# Shaping an antibody against an archaeal TATA-binding protein homolog

The target is a homolog of the TATA-binding transcription initiation factor from Halobacterium salinarum NRC-34001.

Target sequence (residues cited without a prefix): MEDPKDTITIENVVASTAIEQELDLSRVAMDLEGADYDPEQFPGLVYRLDEPSVVALLFGSGKLVITGGKHPVDAEHAVDTIDSRLEDLGLLDGYGDRAK

Starting antibody Fv (H: heavy, L: light, each numbered sequentially): VH: QVQLVQSGAEVKKPGASVKVSCKASGYTFNNHGISWVRQAPGQGIEWMGWIIPPLDPTNYAQKVQGRVTMTTDRSTSTAYMDLRSLRSDDTAVYYCARNGGGGDDYDHDYFSMDVWGQGTTVTVSS VL: DVVMTQSPLSLPVTLGQPASISCRSSQSLVDSNGHTYLNWFQQRPGQSPRRLIYKLSNRDSGVPDRFSGSGSGTDFTLKISRVEAEDVGFYYCMQDKKLRLTFGGGTKVEIK

This is the structural model for those sequences.
Amino acid sequence: MEDPKDTITIENVVASTAIEQELDLSRVAMDLEGADYDPEQFPGLVYRLDEPSVVALLFGSGKLVITGGKHPVDAEHAVDTIDSRLEDLGLLDGYGDRAK
Amino acid sequence: QVQLVQSGAEVKKPGASVKVSCKASGYTFNNHGISWVRQAPGQGIEWMGWIIPPLDPTNYAQKVQGRVTMTTDRSTSTAYMDLRSLRSDDTAVYYCARNGGGGDDYDHDYFSMDVWGQGTTVTVSS
Amino acid sequence: DVVMTQSPLSLPVTLGQPASISCRSSQSLVDSNGHTYLNWFQQRPGQSPRRLIYKLSNRDSGVPDRFSGSGSGTDFTLKISRVEAEDVGFYYCMQDKKLRLTFGGGTKVEIK
């Protein structure tokens, strides 16, 4: 017996937002542990979090797509975590003009 | 050479479901998302959602949330849109469109729609 | 969701003359890096939509240079410098600033 092909919980919790600045995805991939970036296969960076268990897609535009969470708050927590980690690594202030 | 070919026209009764296919060729399927839009007779274009292979995250328009499921099949380079609980106001031409492909700043235009399918007419009538 | 409002709804034009179509968004489409997420599509009678312009002013490959896009953060214009018979059809603006994409209501271009 296989699990139902209904992955509603994983695929139905999609949060989308923007960090509102351009990002250097190659540099993000170098400094952010757990990030995968291969622009020949996907133009965005794939970042997998364990807590909450989600997958984040991050684009050079700063657009951010969160998928795989169990609850809406997982997406909000993931966004906060990603923003904090990028800020702590100096990745938010080192590229493009930020309007902040 | 990039081409999206959709399944043929469908006639359905209210309460039924329809599943439209969109077969992609001429590019690496996993490099682009697929948006679905529809156009009711004499009306404008309404975005329904997108899906990004191969992880298949989806984002649906609020109007169809709960009634639509978008999927992909990487082995056949095909995207699907399944719309359930059909009503007469779901009568429309349904299009798939490839996301992205604009220019030298591709990751900033990834969610635009550069290549479109030929359309699939779905008629919902009693 | 971002509301996109087009005007006019119908635009009768004379061949060889310029034409302009307006689009207004309910919020700014410009990000902090200066990219403007505004697209224009053309739909000729009986055909699928075709992208003309992406990121405000960039023409797609094969789009004639008589088409140009311009605008500010919330007010946008598609111009056709010299209307040709093949330009008859509907024109739609679309924003991809937000991940829920939204189209304008469309403008019908027809020959007088």

Every structure and outcome here is computed, and none comes from a laboratory measurement.

## Around Phe59, Ser61 and Lys63

What happens on changing H:histidine 108 to leucine and L:leucine 99 to asparagine? H:His108 touches Glu22 and hydrogen-bonds to the Gly60 and Ser61 backbone; L:Leu99 rests against Ser16 and Lys63.

Prediction: The step is harmless, and the starting design remains the parent sequence. H:Leu108 keeps only Ser61, while L:Asn99 grazes the target. The histidine's hydrogen bonds seem dispensable here.

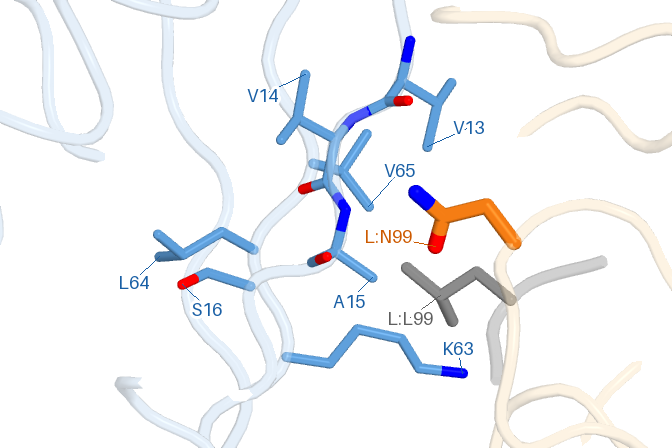
L:leucine 99 to asparagine near Ser16 and Lys63, with the old side chain gray, the new orange and the target blue. Only one of the repeated predictions is pictured each time, with dashes for its possible hydrogen bonds; the text counts only contacts that most of the models share.

How about H:aspartate 56 to asparagine with H:phenylalanine 111 to lysine? H:Asp56 has no steady partner; H:Phe111 lies against Phe59 and Lys63.

Prediction: Computed binding drops sharply, and no reliable pose emerges. A positive charge beside Lys63 may be unwelcome.

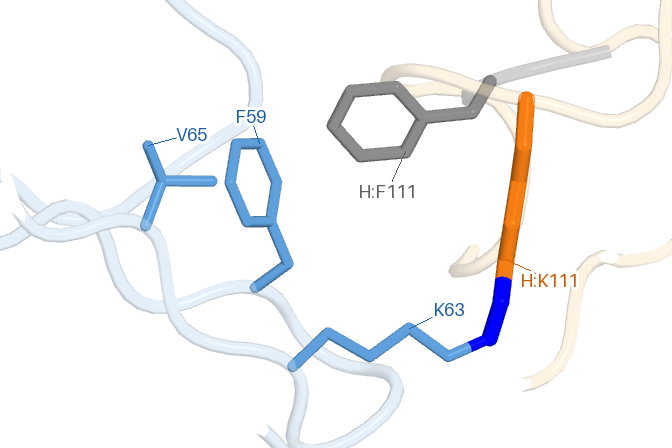
H:phenylalanine 111 to lysine near Phe59, Lys63 and Val65.

What of H:leucine 55 to isoleucine with L:asparagine 33 to aspartate? H:Leu55 brushes Val46, Arg48, Val55 and Leu57; L:Asn33 touches Glu22.

Prediction: This ranks far worse, with uncertain placement. Repulsion between L:Asp33 and Glu22 is plausible.

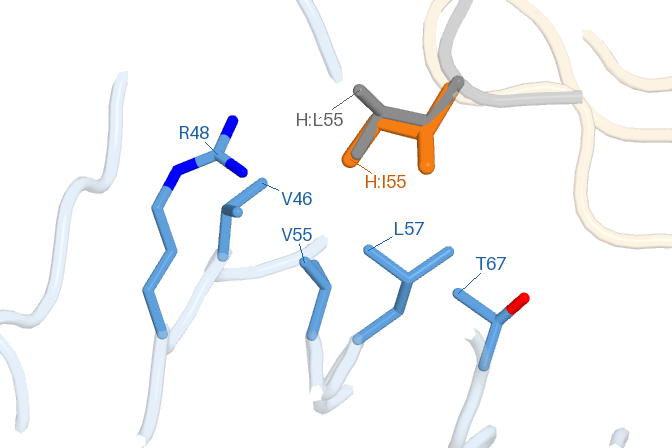
H:leucine 55 to isoleucine, overlaid on the parent pose near Val55 and Leu57.

Do H:threonine 58 to lysine and H:aspartate 105 to glutamate matter? H:Thr58 grazes Val14; H:Asp105 sits near the similarly charged Glu22.

Prediction: The effect is negative and the pose unresolved. Glutamate keeps the acidic charge, but the cause is unclear.

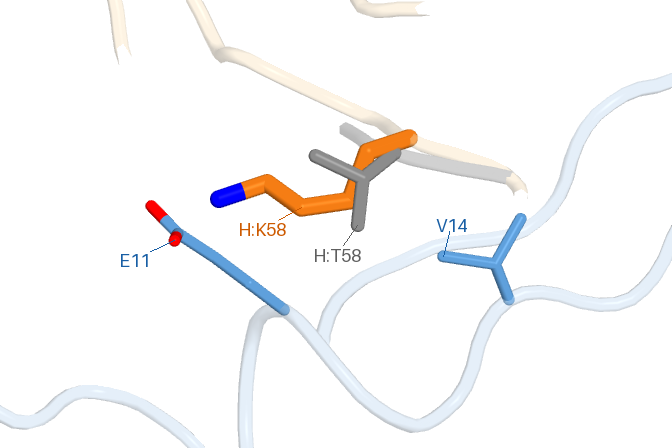
H:threonine 58 to lysine, overlaid on the parent pose near Glu11 and Val14.

What follows from H:histidine 108 to asparagine and H:phenylalanine 111 to leucine? The histidine meets Glu22, Gly60 and Ser61, the phenylalanine Phe59 and Lys63.

Prediction: Computed binding goes down, without a dependable pose. Smaller side chains may leave this surface poorly covered.

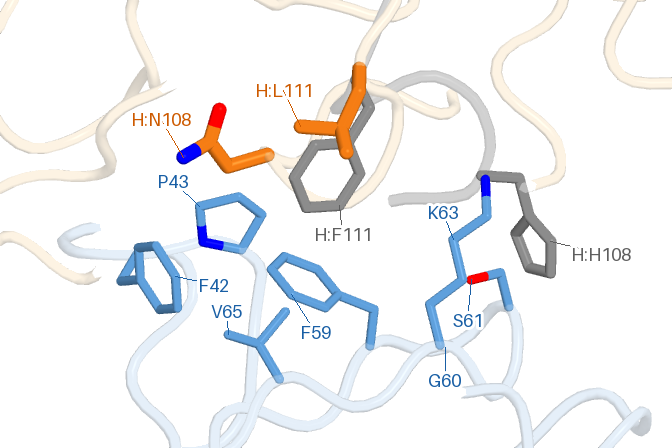
H:histidine 108 to asparagine and H:phenylalanine 111 to leucine, overlaid on the parent pose near Phe59 and Ser61.

And H:leucine 55 to tyrosine with H:phenylalanine 111 to tyrosine? The leucine skims the Val55 patch; the phenylalanine covers Phe59 and Lys63.

Prediction: The pair is very harmful, leaving placement in doubt. Extra bulk or a buried hydroxyl could be responsible.

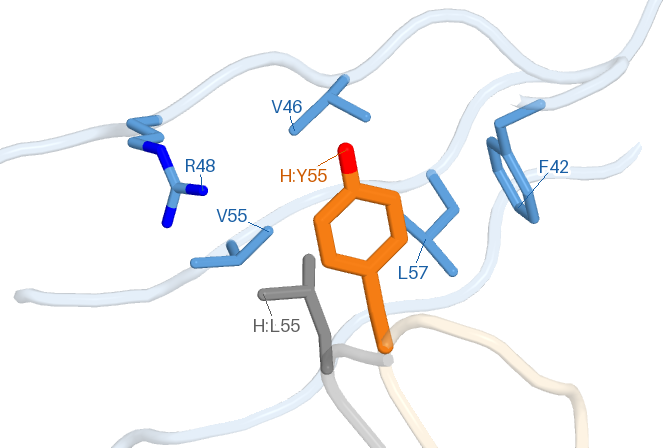
H:leucine 55 to tyrosine near Val46, Val55 and Leu57.

## The Glu20 and Phe42 loops and their neighbors

How do H:tyrosine 110 to phenylalanine and L:serine 32 to arginine fare? H:Tyr110 contacts Phe42, Pro43 and Phe59; L:Ser32 hydrogen-bonds to the Glu20 backbone.

Prediction: The step ranks better, and both edits enter the parent sequence. H:Phe110 keeps Pro43 and Phe59. L:Arg32 bonds backbone to backbone with Glu20 and lies along Glu20 and Gln21, while L:Lys98 gains a salt bridge to Glu20. Arginine probably suits this acidic edge, and phenylalanine the nonpolar patch.

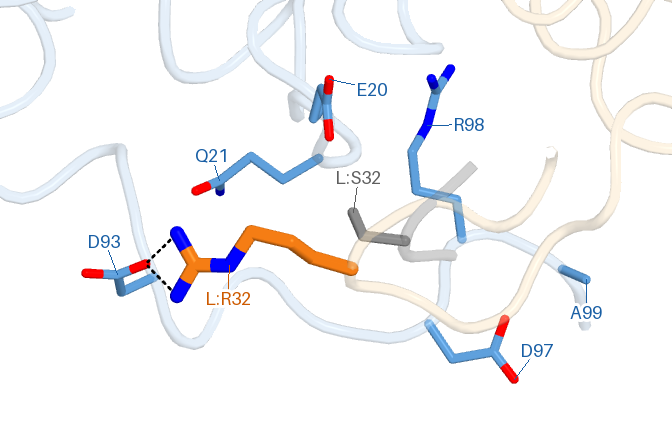
L:serine 32 to arginine near Glu20, Gln21 and Asp93.

What about H:asparagine 31 to tyrosine with L:aspartate 31 to asparagine? H:Asn31 now only skims Glu40 through Pro43, and L:Asp31 grazes Glu20.

Prediction: These edits are expected to enhance affinity, and both are kept. H:Tyr31 covers Glu40 through Pro43 and hydrogen-bonds to the Pro39 backbone; L:Asn31 brushes Glu20 and Ser61. Broader packing, less negative charge or both may help.

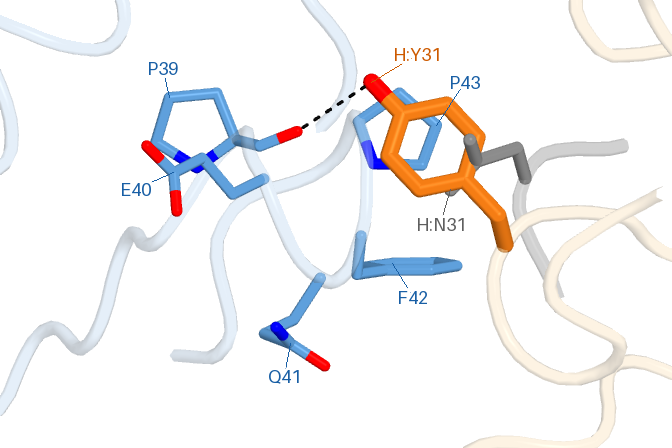
H:asparagine 31 to tyrosine beside Pro39 through Pro43.

What comes of H:tyrosine 31 to asparagine with H:histidine 108 to tyrosine? H:Tyr31 spans Pro39 through Pro43; H:His108 meets Glu22, Gly60 and Ser61.

Prediction: The effect is strongly negative. H:Asn31 makes only glancing contact, and H:Tyr108 hydrogen-bonds to Glu22 but leaves Gly60 and Ser61. Either loss could matter.

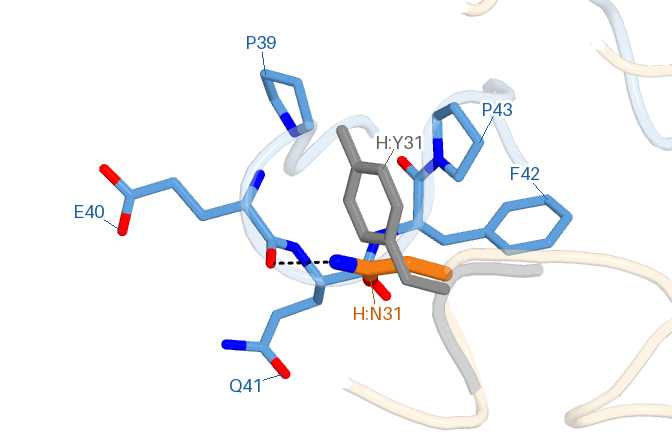
H:tyrosine 31 to asparagine beside Pro39 through Pro43.

How about H:phenylalanine 110 to arginine and L:arginine 32 to lysine? In the current parent, H:Phe110 touches Phe42, Pro43 and Phe59; L:Arg32 contacts Glu20, Gln21 and Arg98 and forms a salt bridge with Asp93.

Prediction: Computed binding falls steeply, with no trustworthy pose. Putting charge into the nonpolar patch is a likely cost.

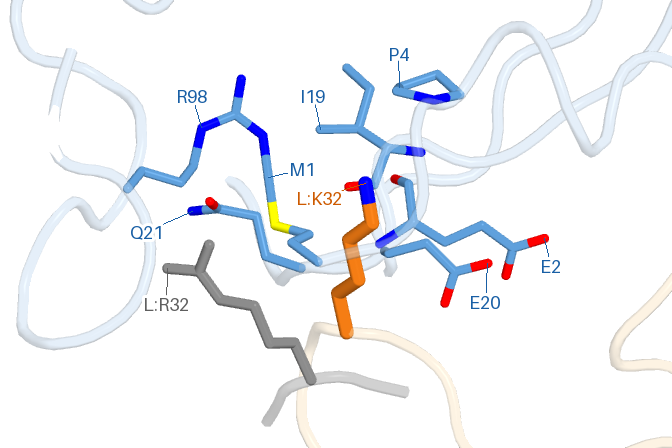
L:arginine 32 to lysine, overlaid on the parent pose near Glu20 and Gln21.

What do H:phenylalanine 111 to leucine and L:aspartate 96 to serine do? H:Phe111 rests on Phe59 and Lys63; the L:Asp96 backbone hydrogen-bonds to Lys63.

Prediction: The variant ranks far worse and docks differently. H:Leu111 has no steady partner, and L:Ser96 grazes Arg48. The original contacts around Lys63 may help orient the antibody.

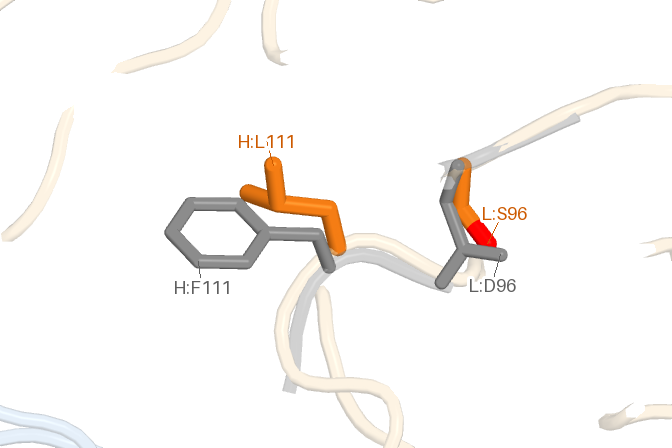
H:phenylalanine 111 to leucine and L:aspartate 96 to serine, with the parent overlaid on the variant's pose.

And H:aspartate 107 to valine with H:histidine 108 to glutamine? Both original residues touch Gly60, and the histidine also reaches Glu22 and Ser61.

Prediction: This step is very harmful and yields no settled pose. The edits may disturb how the heavy-chain loop fits against Gly60.

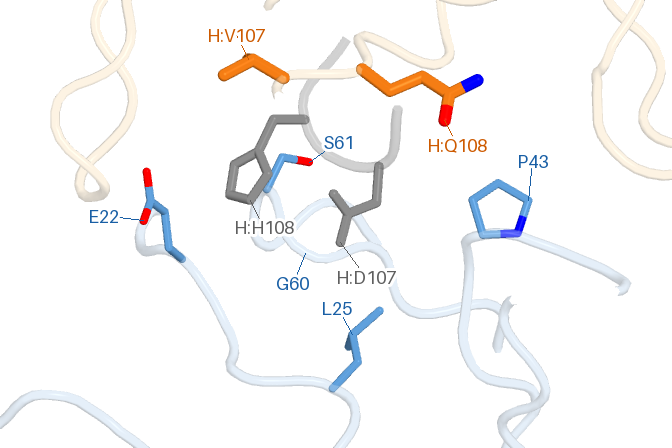
H:aspartate 107 to valine and H:histidine 108 to glutamine, overlaid on the parent pose near Glu22 and Gly60.

What if H:phenylalanine 111 to leucine accompanies L:asparagine 31 to histidine? H:Phe111 meets Phe59 and Lys63; L:Asn31 lightly touches Glu20 and Ser61.

Prediction: Expected affinity falls greatly, and placement is unreliable. The recurring losses suggest H:Phe111 matters, though it is never edited alone.

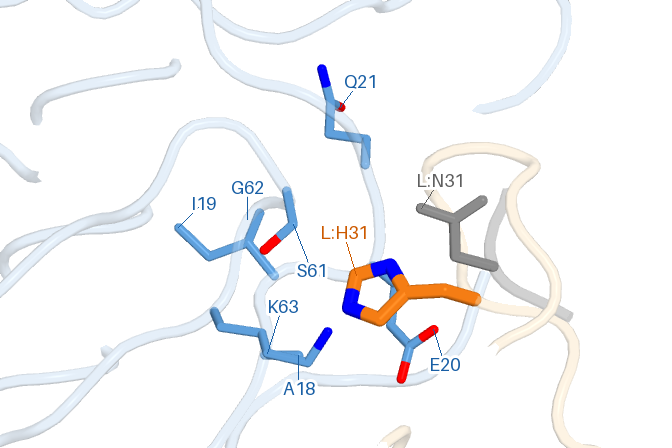
L:asparagine 31 to histidine, overlaid on the parent pose near Glu20 and Ser61.

## The second heavy-chain loop and the Glu22 edge

What results from H:proline 54 to valine and H:aspartate 105 to tyrosine? H:Pro54 touches Phe42; H:Asp105 now lacks a steady contact.

Prediction: Computed binding goes up, and both edits join the parent sequence. H:Val54 keeps Phe42, and H:Tyr105 finds no steady partner. Neighboring H:Tyr106 gains Glu22, Gly60 and a backbone hydrogen bond with Ser61, although H:Asp107 loses Gly60 and L:Lys97 its salt bridge to Glu20. The benefit may be indirect, through loop shape or reduced negative charge.

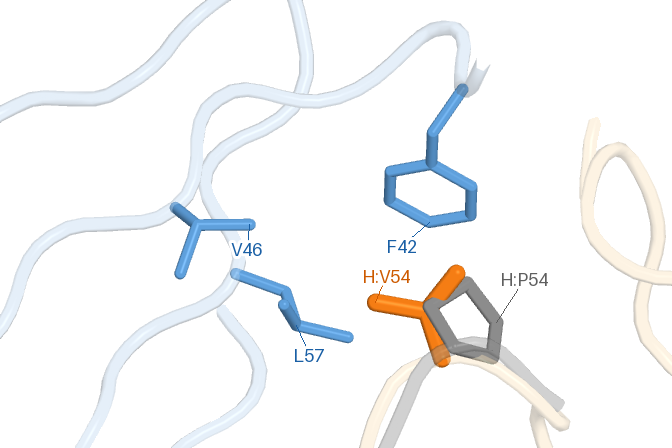
H:proline 54 to valine near Phe42, Val46 and Leu57.

How do H:threonine 58 to methionine and L:arginine 32 to leucine compare? H:Thr58 brushes Asn12 and Val14; L:Arg32 bonds to the Glu20 backbone and touches Tyr95.

Prediction: They rank far worse. The pose shifts, neither new residue holds a contact, and L:Tyr37 loses Lys63. Leucine probably suits the acidic edge poorly.

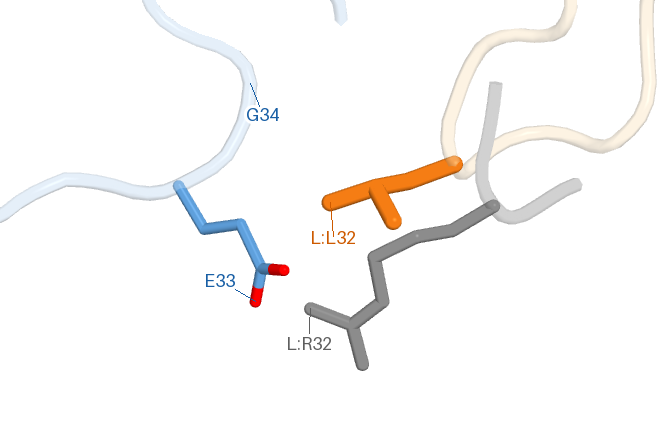
L:arginine 32 to leucine near Glu33 and Gly34, with the parent overlaid on the variant's pose.

What of H:leucine 55 to tryptophan with H:histidine 108 to arginine? H:Leu55 now rests on Val55; H:His108 hydrogen-bonds to Glu22 and touches Ser61.

Prediction: The effect is strongly negative, even though H:Trp55 keeps Val55 and H:Arg108 forms a salt bridge with Glu22. H:Tyr106 and L:Asn33 lose hydrogen bonds to the target backbone, suggesting that the added bulk unsettles the fit.

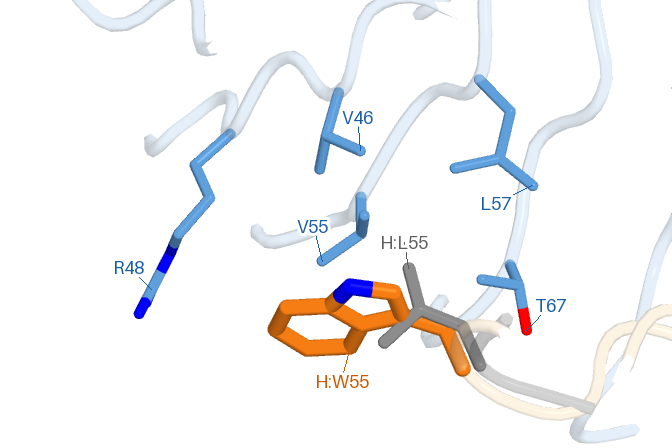
H:leucine 55 to tryptophan near Arg48, Val55 and Leu57.

What happens with H:tyrosine 31 to asparagine and L:asparagine 33 to aspartate? H:Tyr31 lies along Pro39 through Pro43; L:Asn33 hydrogen-bonds to the Glu22 backbone.

Prediction: The pair is expected to reduce affinity sharply. H:Asn31 scarcely reaches the target, while L:Asp33 loses the hydrogen bond and puts negative charge beside Glu22. Both plausibly contribute.

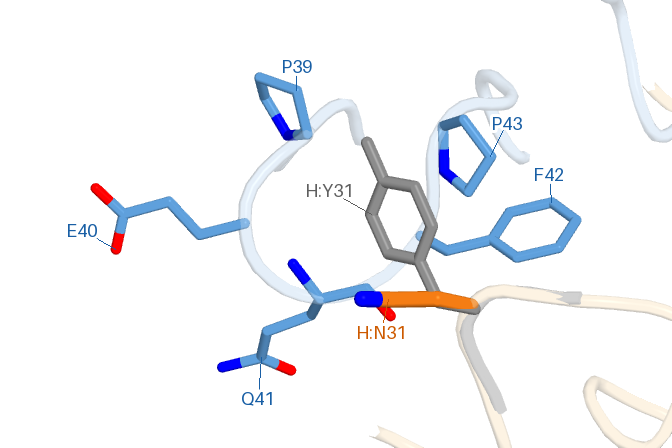
H:tyrosine 31 to asparagine near Glu40, Gln41 and Phe42.

## What this target wants

The best design ranks far above the start. It carries H:Tyr31, H:Val54, H:Tyr105, H:Phe110, L:Asn31 and L:Arg32.

Final sequence: VH: QVQLVQSGAEVKKPGASVKVSCKASGYTFNYHGISWVRQAPGQGIEWMGWIIPVLDPTNYAQKVQGRVTMTTDRSTSTAYMDLRSLRSDDTAVYYCARNGGGGDYYDHDFFSMDVWGQGTTVTVSS VL: DVVMTQSPLSLPVTLGQPASISCRSSQSLVNRNGHTYLNWFQQRPGQSPRRLIYKLSNRDSGVPDRFSGSGSGTDFTLKISRVEAEDVGFYYCMQDKKLRLTFGGGTKVEIK

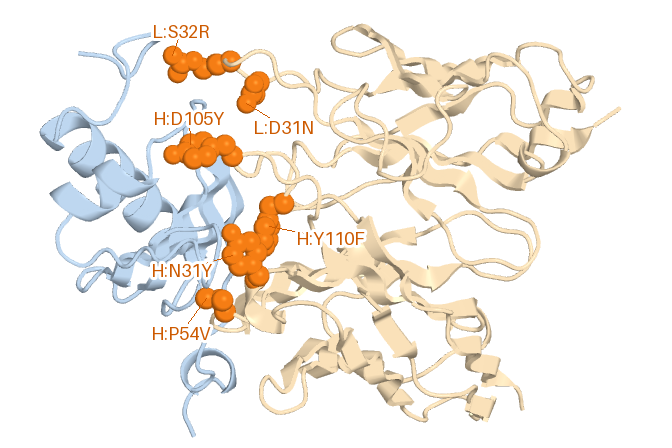
The final complex, with the target pale blue, the binder pale orange and the changed side chains as orange spheres.

The predictions favor an aromatic core: H:Phe110 on Phe42, Pro43 and Phe59, H:Phe111 on Phe59 and Lys63, and H:Tyr31 along Pro39 through Pro43. Nonpolar H:Trp50, H:Ile52, H:Val54, H:Leu55 and H:Pro57 extend it across Phe42 and the neighboring strands.

At the acidic Glu20 to Glu22 edge, they favor hydrogen-bonding partners: positive L:Arg32, along with L:Asn33, L:His35 and H:His108. H:Tyr106 adds a backbone bond to Ser61.

They disfavor charge in the aromatic core, replacing H:Phe111, and an acid in place of L:Asn33. At H:His108, leucine is tolerated, but variants with asparagine, glutamine, tyrosine or arginine rank lower. Because every step pairs two edits, each single-residue preference remains an inference.